# Reading a nanobody interface on the UPF0102 protein MGMAQ_3846

Our target was MGMAQ_3846, a UPF0102 family protein from Alphaproteobacteria. The site lay where one of its helices ran beside a strand, and the binder was a nanobody.

The target sequence, possibly one domain of the protein: MKNRQARGLKAWTLGLRAETMAVWLLRFKGYRILARREKTPVGELDIVARRGTVLAIVEVKARGTLQDAAEALTPRQRQRLERATEAFVARRDDLAHLDIRFDLVLIAGGRATHVVDAWRPGL

The starting nanobody: QLQLVESGGGLVQAGGSLRLSCTASGSTIKMGWFRQGPGKEREFVASIYGASGRTYYVDSVKGRFTISRDNAKNTLYLQMNSLKSEDTAVYYCAALYYVADLTILHWGKGTRVTVSS

Folding the sequences together gives this model.
Amino acid sequence: MKNRQARGLKAWTLGLRAETMAVWLLRFKGYRILARREKTPVGELDIVARRGTVLAIVEVKARGTLQDAAEALTPRQRQRLERATEAFVARRDDLAHLDIRFDLVLIAGGRATHVVDAWRPGL
Amino acid sequence: QLQLVESGGGLVQAGGSLRLSCTASGSTIKMGWFRQGPGKEREFVASIYGASGRTYYVDSVKGRFTISRDNAKNTLYLQMNSLKSEDTAVYYCAALYYVADLTILHWGKGTRVTVSS
Repeated sequence: MKNRQARGLKAWTLGLRAETMAVWLLRFKGYRILARREKTPVGELDIVARRGTVLAIVEVKARGTLQDAAEALTPRQRQRLERATEAFVARRDDLAHLDIRFDLVLIAGGRATHVVDAWRPGL
Repeated sequence: QLQLVESGGGLVQAGGSLRLSCTASGSTIKMGWFRQGPGKEREFVASIYGASGRTYYVDSVKGRFTISRDNAKNTLYLQMNSLKSEDTAVYYCAALYYVADLTILHWGKGTRVTVSS
């Protein structure tokens, strides 16, 4: 009981810190943050950001390697994120004309690494 | 892998001045300072572009803090004047740089600044 609660709290705290690091990486690159931890009926989006004509849907992973992140992004998870994005954009006429892109931010060792265009739906 | 080494933190009386330094081991696109006060979230303080030298500041430090860069030494500075107790924080150097096609934002370990009344 104690170990499960302690692990859950620690994981939650790490997630918040990781998200904040990713937000600042995106801001330093000139992105405007539109949403954080955005809930939809079919899933949660970690960060939604805009730069120019691009709407970036950014998944944050607090793990050390691209391989680990790629393994966590199963086809099922990708489809869930794609559907959640559709639900989010459907309520936002102001975003209807943007080019949707799915990105990854990896958090490790005081670094936030941005993997642009990490996957594409149906390709 | 880029290394960031911060220095210059310490104890200073309100109204005083302090100069922070951060040396980067390689080229960067943009560098900046963040700070985290007791019980607060980490916040942006100032940034400077490597090529253009263009600067940005959070409103609470405008006119009191000056960010600058010595490109020959790959060193970032923060001159802090007219210090206030609310400036007490751990100050983190940050750098945005490329590794291949990837963009990385890296924070240093931080240097502590304490402003006493």

The target's helix presented Met21, Trp24, Leu25, Arg27, Phe28 and Lys29, and its strand ran from Arg111 to Val115. Numbering was sequential along each chain and followed no antibody scheme.

Nothing was measured at the bench: every structure was predicted, and every effect was judged from those predictions. Each candidate carried one substitution and was compared with the template, meaning the best design up to that point.

## The strand and the neighbouring helix

We began with I104L. The binder's Ile104 rested against Arg111 and Thr113 on the target's strand. Predicted affinity was far lower with leucine, and the nanobody could not be placed reliably. Because leucine merely moves a branch along the side chain, the position seemed sensitive to shape.

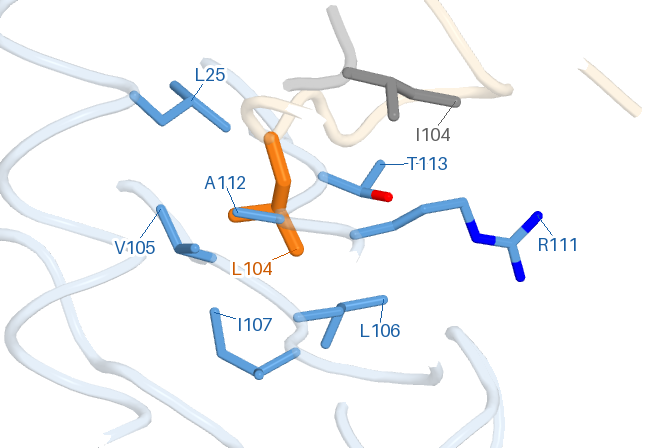
I104L laid onto the template's pose, with the old side chain in gray, the new one in orange and target residues, including Arg111 and Thr113, in blue. Here and below, any dashes link polar atoms that lie close in one sampled model; some don't hold up in repeat predictions, and the text doesn't count them.

L96I made the reverse exchange at the binder's Leu96, which touched Phe28 and Lys29 on the target's helix. This was expected to hurt badly. No dependable complex emerged, leaving only the guess that a branch so near the backbone fitted poorly.

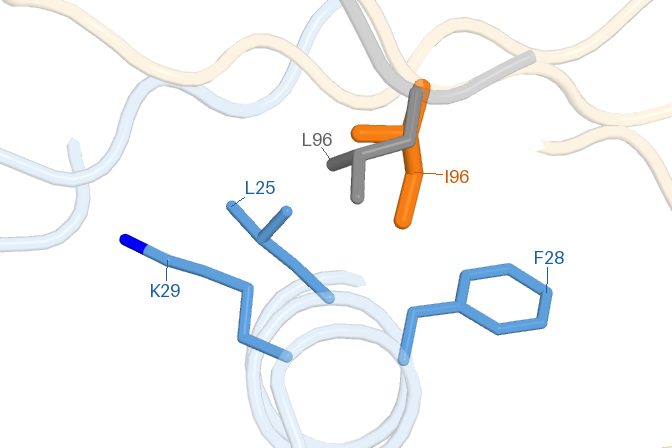
L96I beside target residues Leu25, Phe28 and Lys29.

With I104M, we returned to the isoleucine lying on the target's Arg111 and Thr113. Predicted affinity fell steeply, and the binding arrangement was uncertain. Methionine is hydrophobic but flexible, and it lacks the beta branch that may have helped isoleucine hold this segment extended.

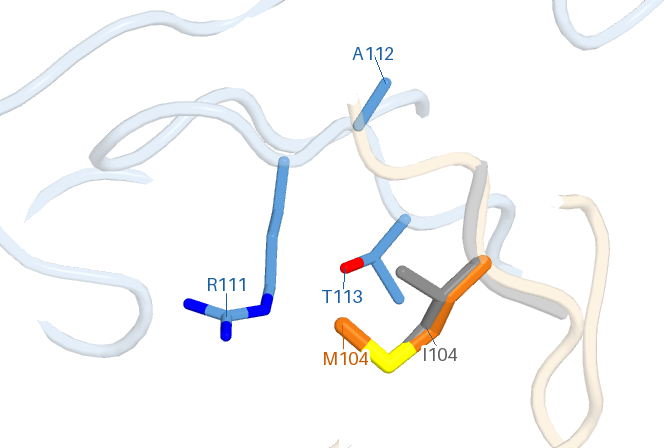
I104M with the target's Arg111, Ala112 and Thr113.

## The helix end and the adjoining strand edge

The binder's Lys30 leaned on the target's Phe28, and K30R changed it while keeping the positive charge. Predicted affinity was higher, so this candidate became the template. Arg30 still touched Phe28 and now also hydrogen-bonded to its backbone. Arginine's longer reach and broad guanidinium group probably suited the carbonyls exposed near the end of a helix.

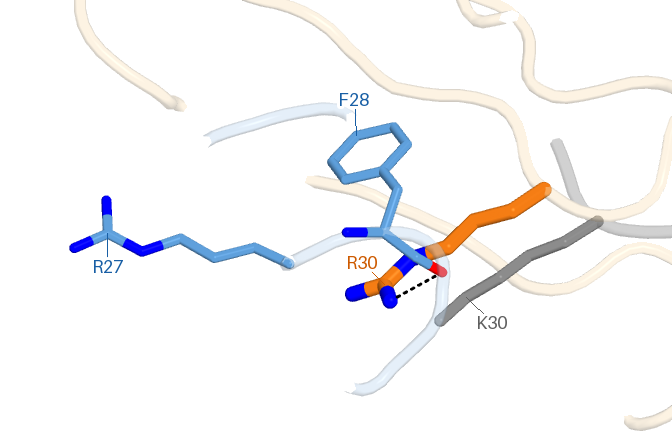
K30R next to the target's Arg27 and Phe28.

Next came T103Q. The binder's Thr103 touched and hydrogen-bonded to the target's Lys29, while its backbone paired with that of target His114. The substitution was expected to hurt greatly. Yet glutamine kept those interactions, and binder Arg30 even gained a hydrogen bond to the backbone of target Arg27. The contacts did not explain the loss.

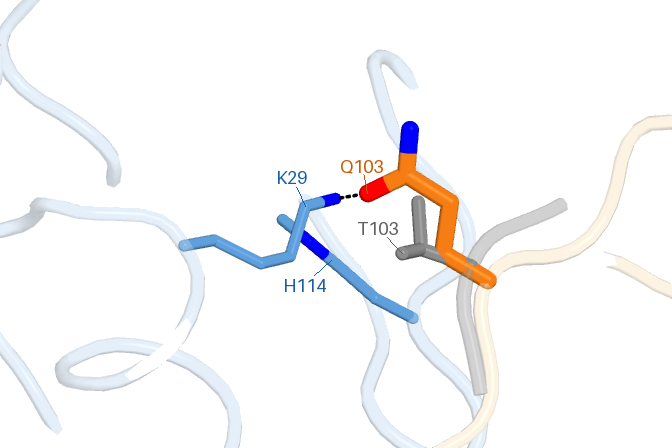
T103Q with target residues Lys29 and His114.

L102Y replaced a binder leucine that sat against the target's Thr113 and Val115. Predicted affinity was about the same, and the template kept leucine. Tyrosine held both contacts and also reached target Leu66, so touching more of the target brought no evident benefit.

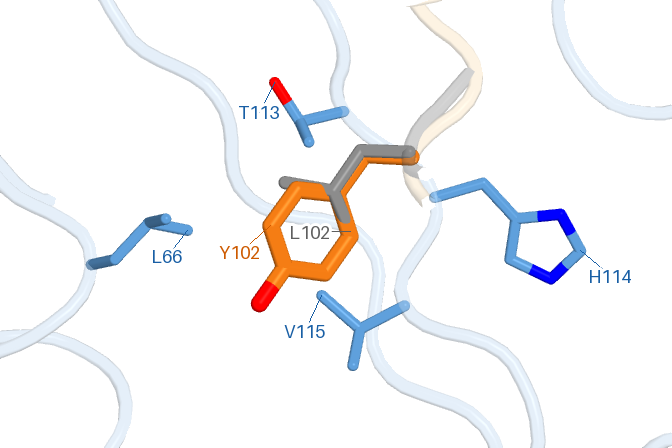
L102Y among the target's Leu66, Thr113, His114 and Val115.

T103S removed a methyl group from the threonine that met the target's Lys29 and the backbone of His114. This was expected to help, and Ser103 joined Arg30 in the template. Serine made the same contacts, so they offered no explanation, although a smaller side chain may have settled more easily beside the paired backbones.

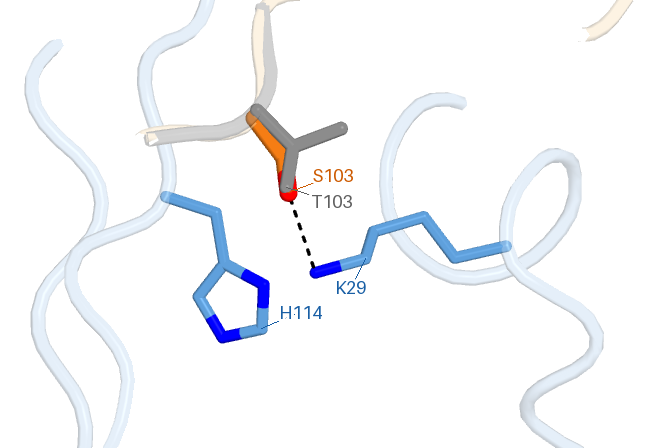
T103S alongside the target's Lys29 and His114.

## The hydrophobic centre and the Arg111 flank

The binder's Leu105 linked the two halves of the site. Its side chain nestled against the target's Trp24, Leu25 and Phe28, and its backbone hydrogen-bonded to that of Ala112. With L105I, predicted affinity was much lower, and no trustworthy placement was found. This hydrophobic patch probably required leucine's particular shape.

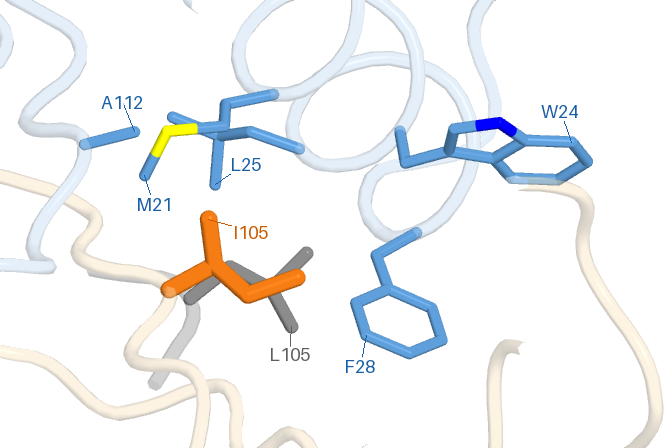
L105I with target residues Met21, Trp24, Leu25, Phe28 and Ala112.

Y97W enlarged the binder's Tyr97, which only grazed the target's Arg111. The substitution was expected to hurt severely, and it left the complex poorly defined. So slight a contact could hardly account for that; perhaps the larger ring disturbed the nanobody's own binding loop.

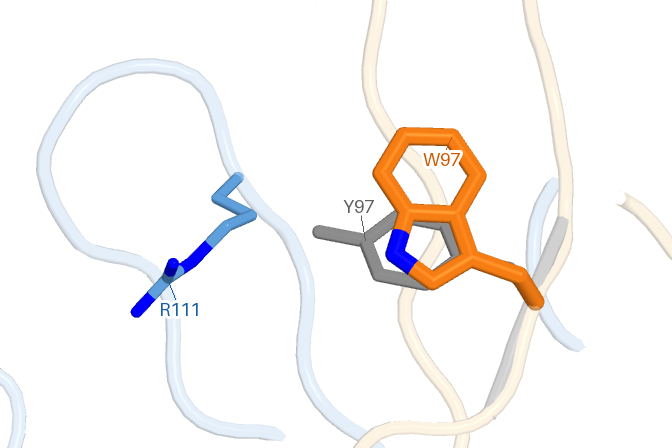
Y97W near the target's Arg111.

I104F put an aromatic ring where the binder's isoleucine met target Arg111 and Thr113. Predicted affinity dropped sharply. Phenylalanine touched both residues, but the binder's Gln1 lost its hydrogen bond to Arg111, possibly through crowding. Alongside leucine and methionine, this suggested that being hydrophobic was not enough at position 104.

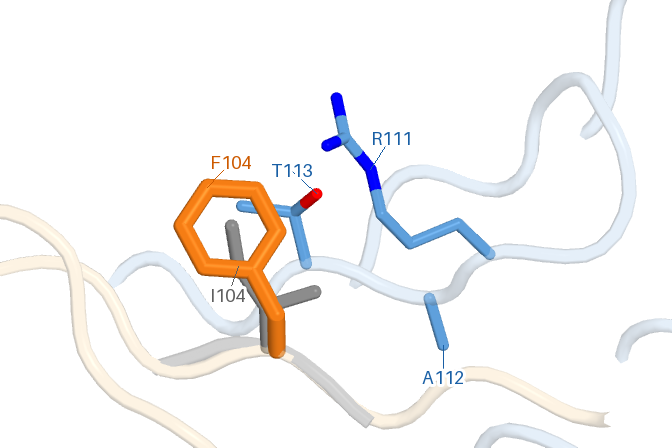
I104F against the target's Arg111, Ala112 and Thr113.

## Around Phe28 and Lys29

In the current template, the binder's Arg30 touched target Phe28 and hydrogen-bonded to the backbones of both Arg27 and Phe28. R30D reversed its charge, and predicted affinity was far lower. Aspartate scarcely reached Phe28, and its inability to donate hydrogen bonds to carbonyls probably mattered.

Other contacts changed too. The binder's Tyr49 engaged target Arg27 and Phe28, and its Trp107 settled against target Gly110, while binder Gln1 and Phe44 let go of target Arg111 and Phe28, respectively.

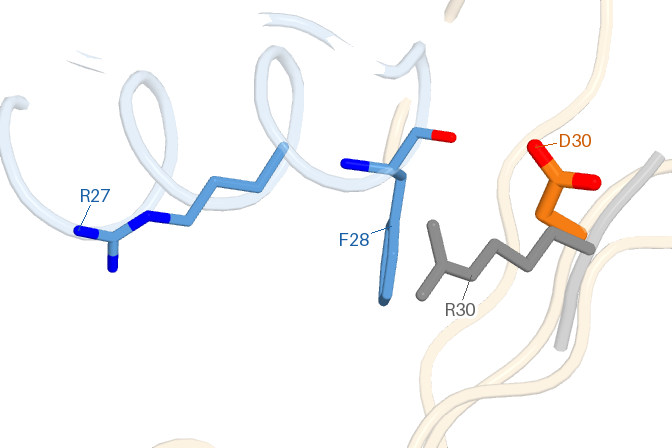
R30D beside target residues Arg27 and Phe28.

L105E introduced a carboxylate where the binder's leucine lay against the target's Trp24, Leu25 and Phe28. It was expected to hurt a great deal, and the nanobody's position became unreliable. Burying a charge among hydrophobic side chains means stripping away its water, a likely penalty here.

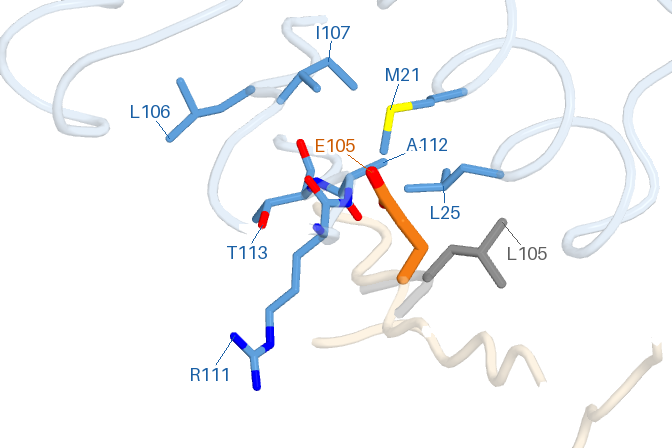
L105E laid onto the template's pose, with target residues including Met21, Leu25 and Ala112.

S103H placed a ring at the binder serine that contacted target Lys29 and paired with the His114 backbone. This candidate had lower predicted affinity. Histidine preserved those interactions, as glutamine had, which hinted that the cost lay in accommodating a larger side chain.

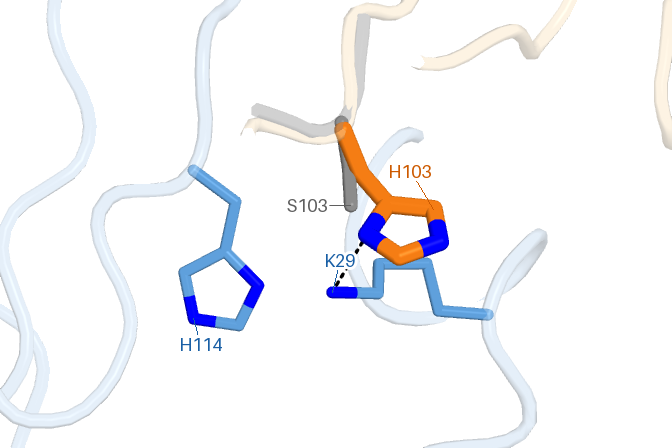
S103H with the target's Lys29 and His114.

L96D exchanged the binder leucine on target Phe28 and Lys29 for a short, acidic residue. Predicted affinity was much lower, and the nanobody shifted on the target. Asp96 retained only Phe28 and formed no salt bridge with Lys29.

The binder's Arg30 lost its bond to the Phe28 backbone and moved against the similarly charged Lys29. Binder Gln1 left target Arg111, while the backbone of binder Arg42 gained a hydrogen bond to target Trp24. Taken with L96I, this suggested that both leucine's shape and its hydrophobicity helped seat the nanobody.

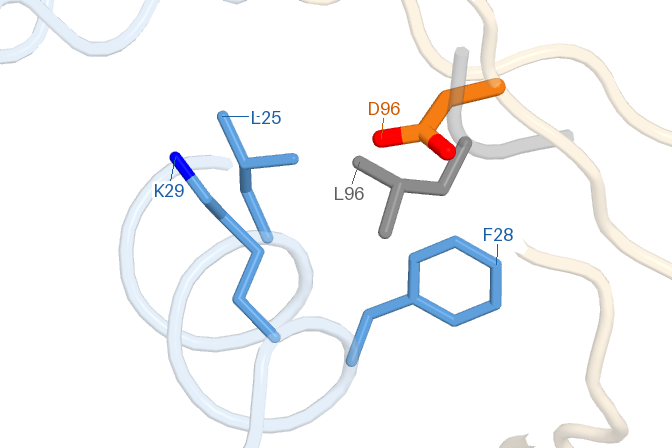
L96D near target residues Leu25, Phe28 and Lys29.

## The rim of the site

The binder's His106 hydrogen-bonded to the backbone of target Gly110 and lay against Arg111. H106R left predicted affinity essentially unchanged and was not carried forward. Arginine gave up the hydrogen bond but still touched Arg111, despite their like charges. The position appeared fairly tolerant, perhaps because water could screen the repulsion.

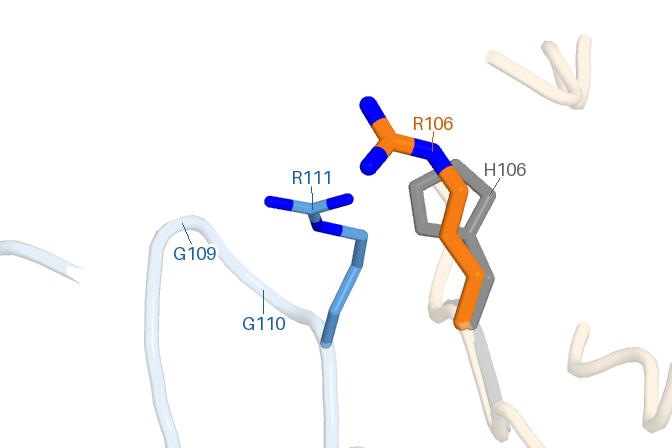
H106R with the target's Gly109, Gly110 and Arg111.

R30F offered an aromatic ring in place of the binder arginine that touched target Phe28 and bonded to the Arg27 and Phe28 backbones. The result was a large fall in predicted affinity. Phe30 still rested on Phe28, but the hydrogen bonds were gone. Binder Ser47 also lost contact with Phe28, while binder Glu41 gained a salt bridge to target Arg17. Everything tried at position 30 was consistent with a preference for donating hydrogen bonds to the helix backbone.

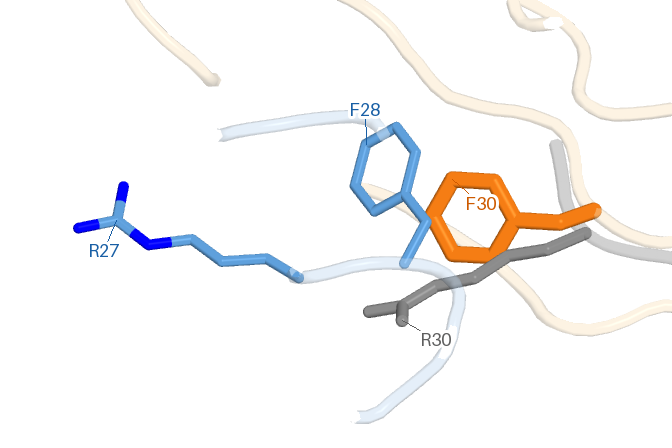
R30F alongside the target's Arg27 and Phe28.

S103L swapped the binder's serine, with its bonds to target Lys29 and the His114 backbone, for a branched hydrocarbon. This was expected to hurt heavily, and no convincing binding arrangement was obtained. Either the extra bulk or the missing hydroxyl could have been responsible.

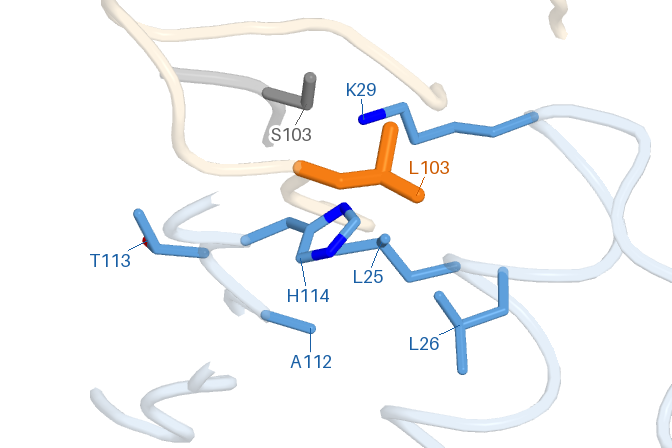
S103L laid onto the template's pose, with target residues including Leu25, Leu26, Lys29 and His114.

S103A removed only the hydroxyl from that same serine beside target Lys29 and His114. Predicted affinity held roughly steady, and serine stayed in the template. Alanine lost the hydrogen bond to Lys29 but still touched it, and the backbone pairing with His114 survived. Small size therefore seemed more important than the hydroxyl, although size alone did not explain why histidine was expected to hurt less than leucine.

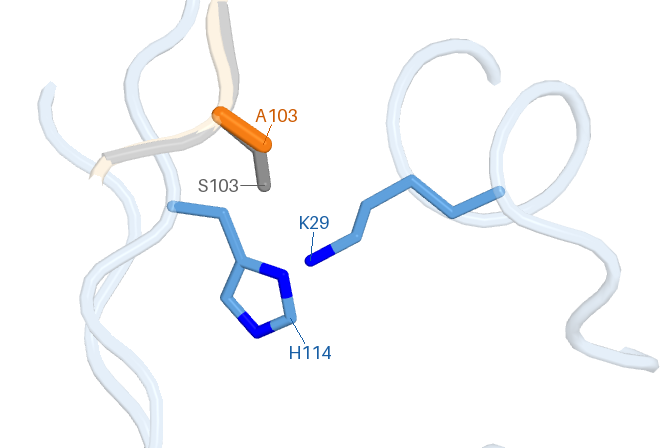
S103A next to target residues Lys29 and His114.

## The interface as a whole

The best design in the series carried K30R and T103S, each expected to help when introduced. Its predicted affinity was far higher than that of the starting nanobody, and its interface was modelled with confidence.

The final nanobody: QLQLVESGGGLVQAGGSLRLSCTASGSTIRMGWFRQGPGKEREFVASIYGASGRTYYVDSVKGRFTISRDNAKNTLYLQMNSLKSEDTAVYYCAALYYVADLSILHWGKGTRVTVSS

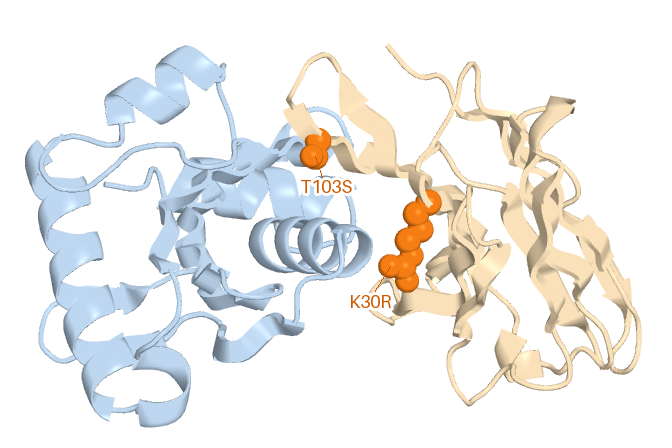
The whole final complex, with the target in pale blue, the binder in pale orange and the K30R and T103S side chains as orange spheres.

So what did this target want from a binder? The predictions favored an extended segment running along its strand, with the backbones of binder residues 103, 105 and 107 bonded to those of target His114, Ala112 and Gly110. They also favored hydrophobic cover for the helix around Trp24 and Phe28. The binder's Leu96 and Leu105 supplied it, together with Phe34, Phe44 and Trp107, which were never varied.

Among the binder side chains compared, the predictions favored leucine at 96 and 105, isoleucine at 104, a small serine or alanine at 103, and arginine at 30 to reach the helix backbone. Positions 102 and 106 accepted tyrosine and arginine, respectively, without a clear gain.

The substitutions to avoid were acidic residues at 30, 96 or 105, phenylalanine at 30, larger side chains at 103, methionine or phenylalanine at 104, and tryptophan at 97. Even exchanging leucine and isoleucine at 96, 104 or 105 sharply lowered predicted affinity, suggesting that this surface selected for shape as well as chemistry.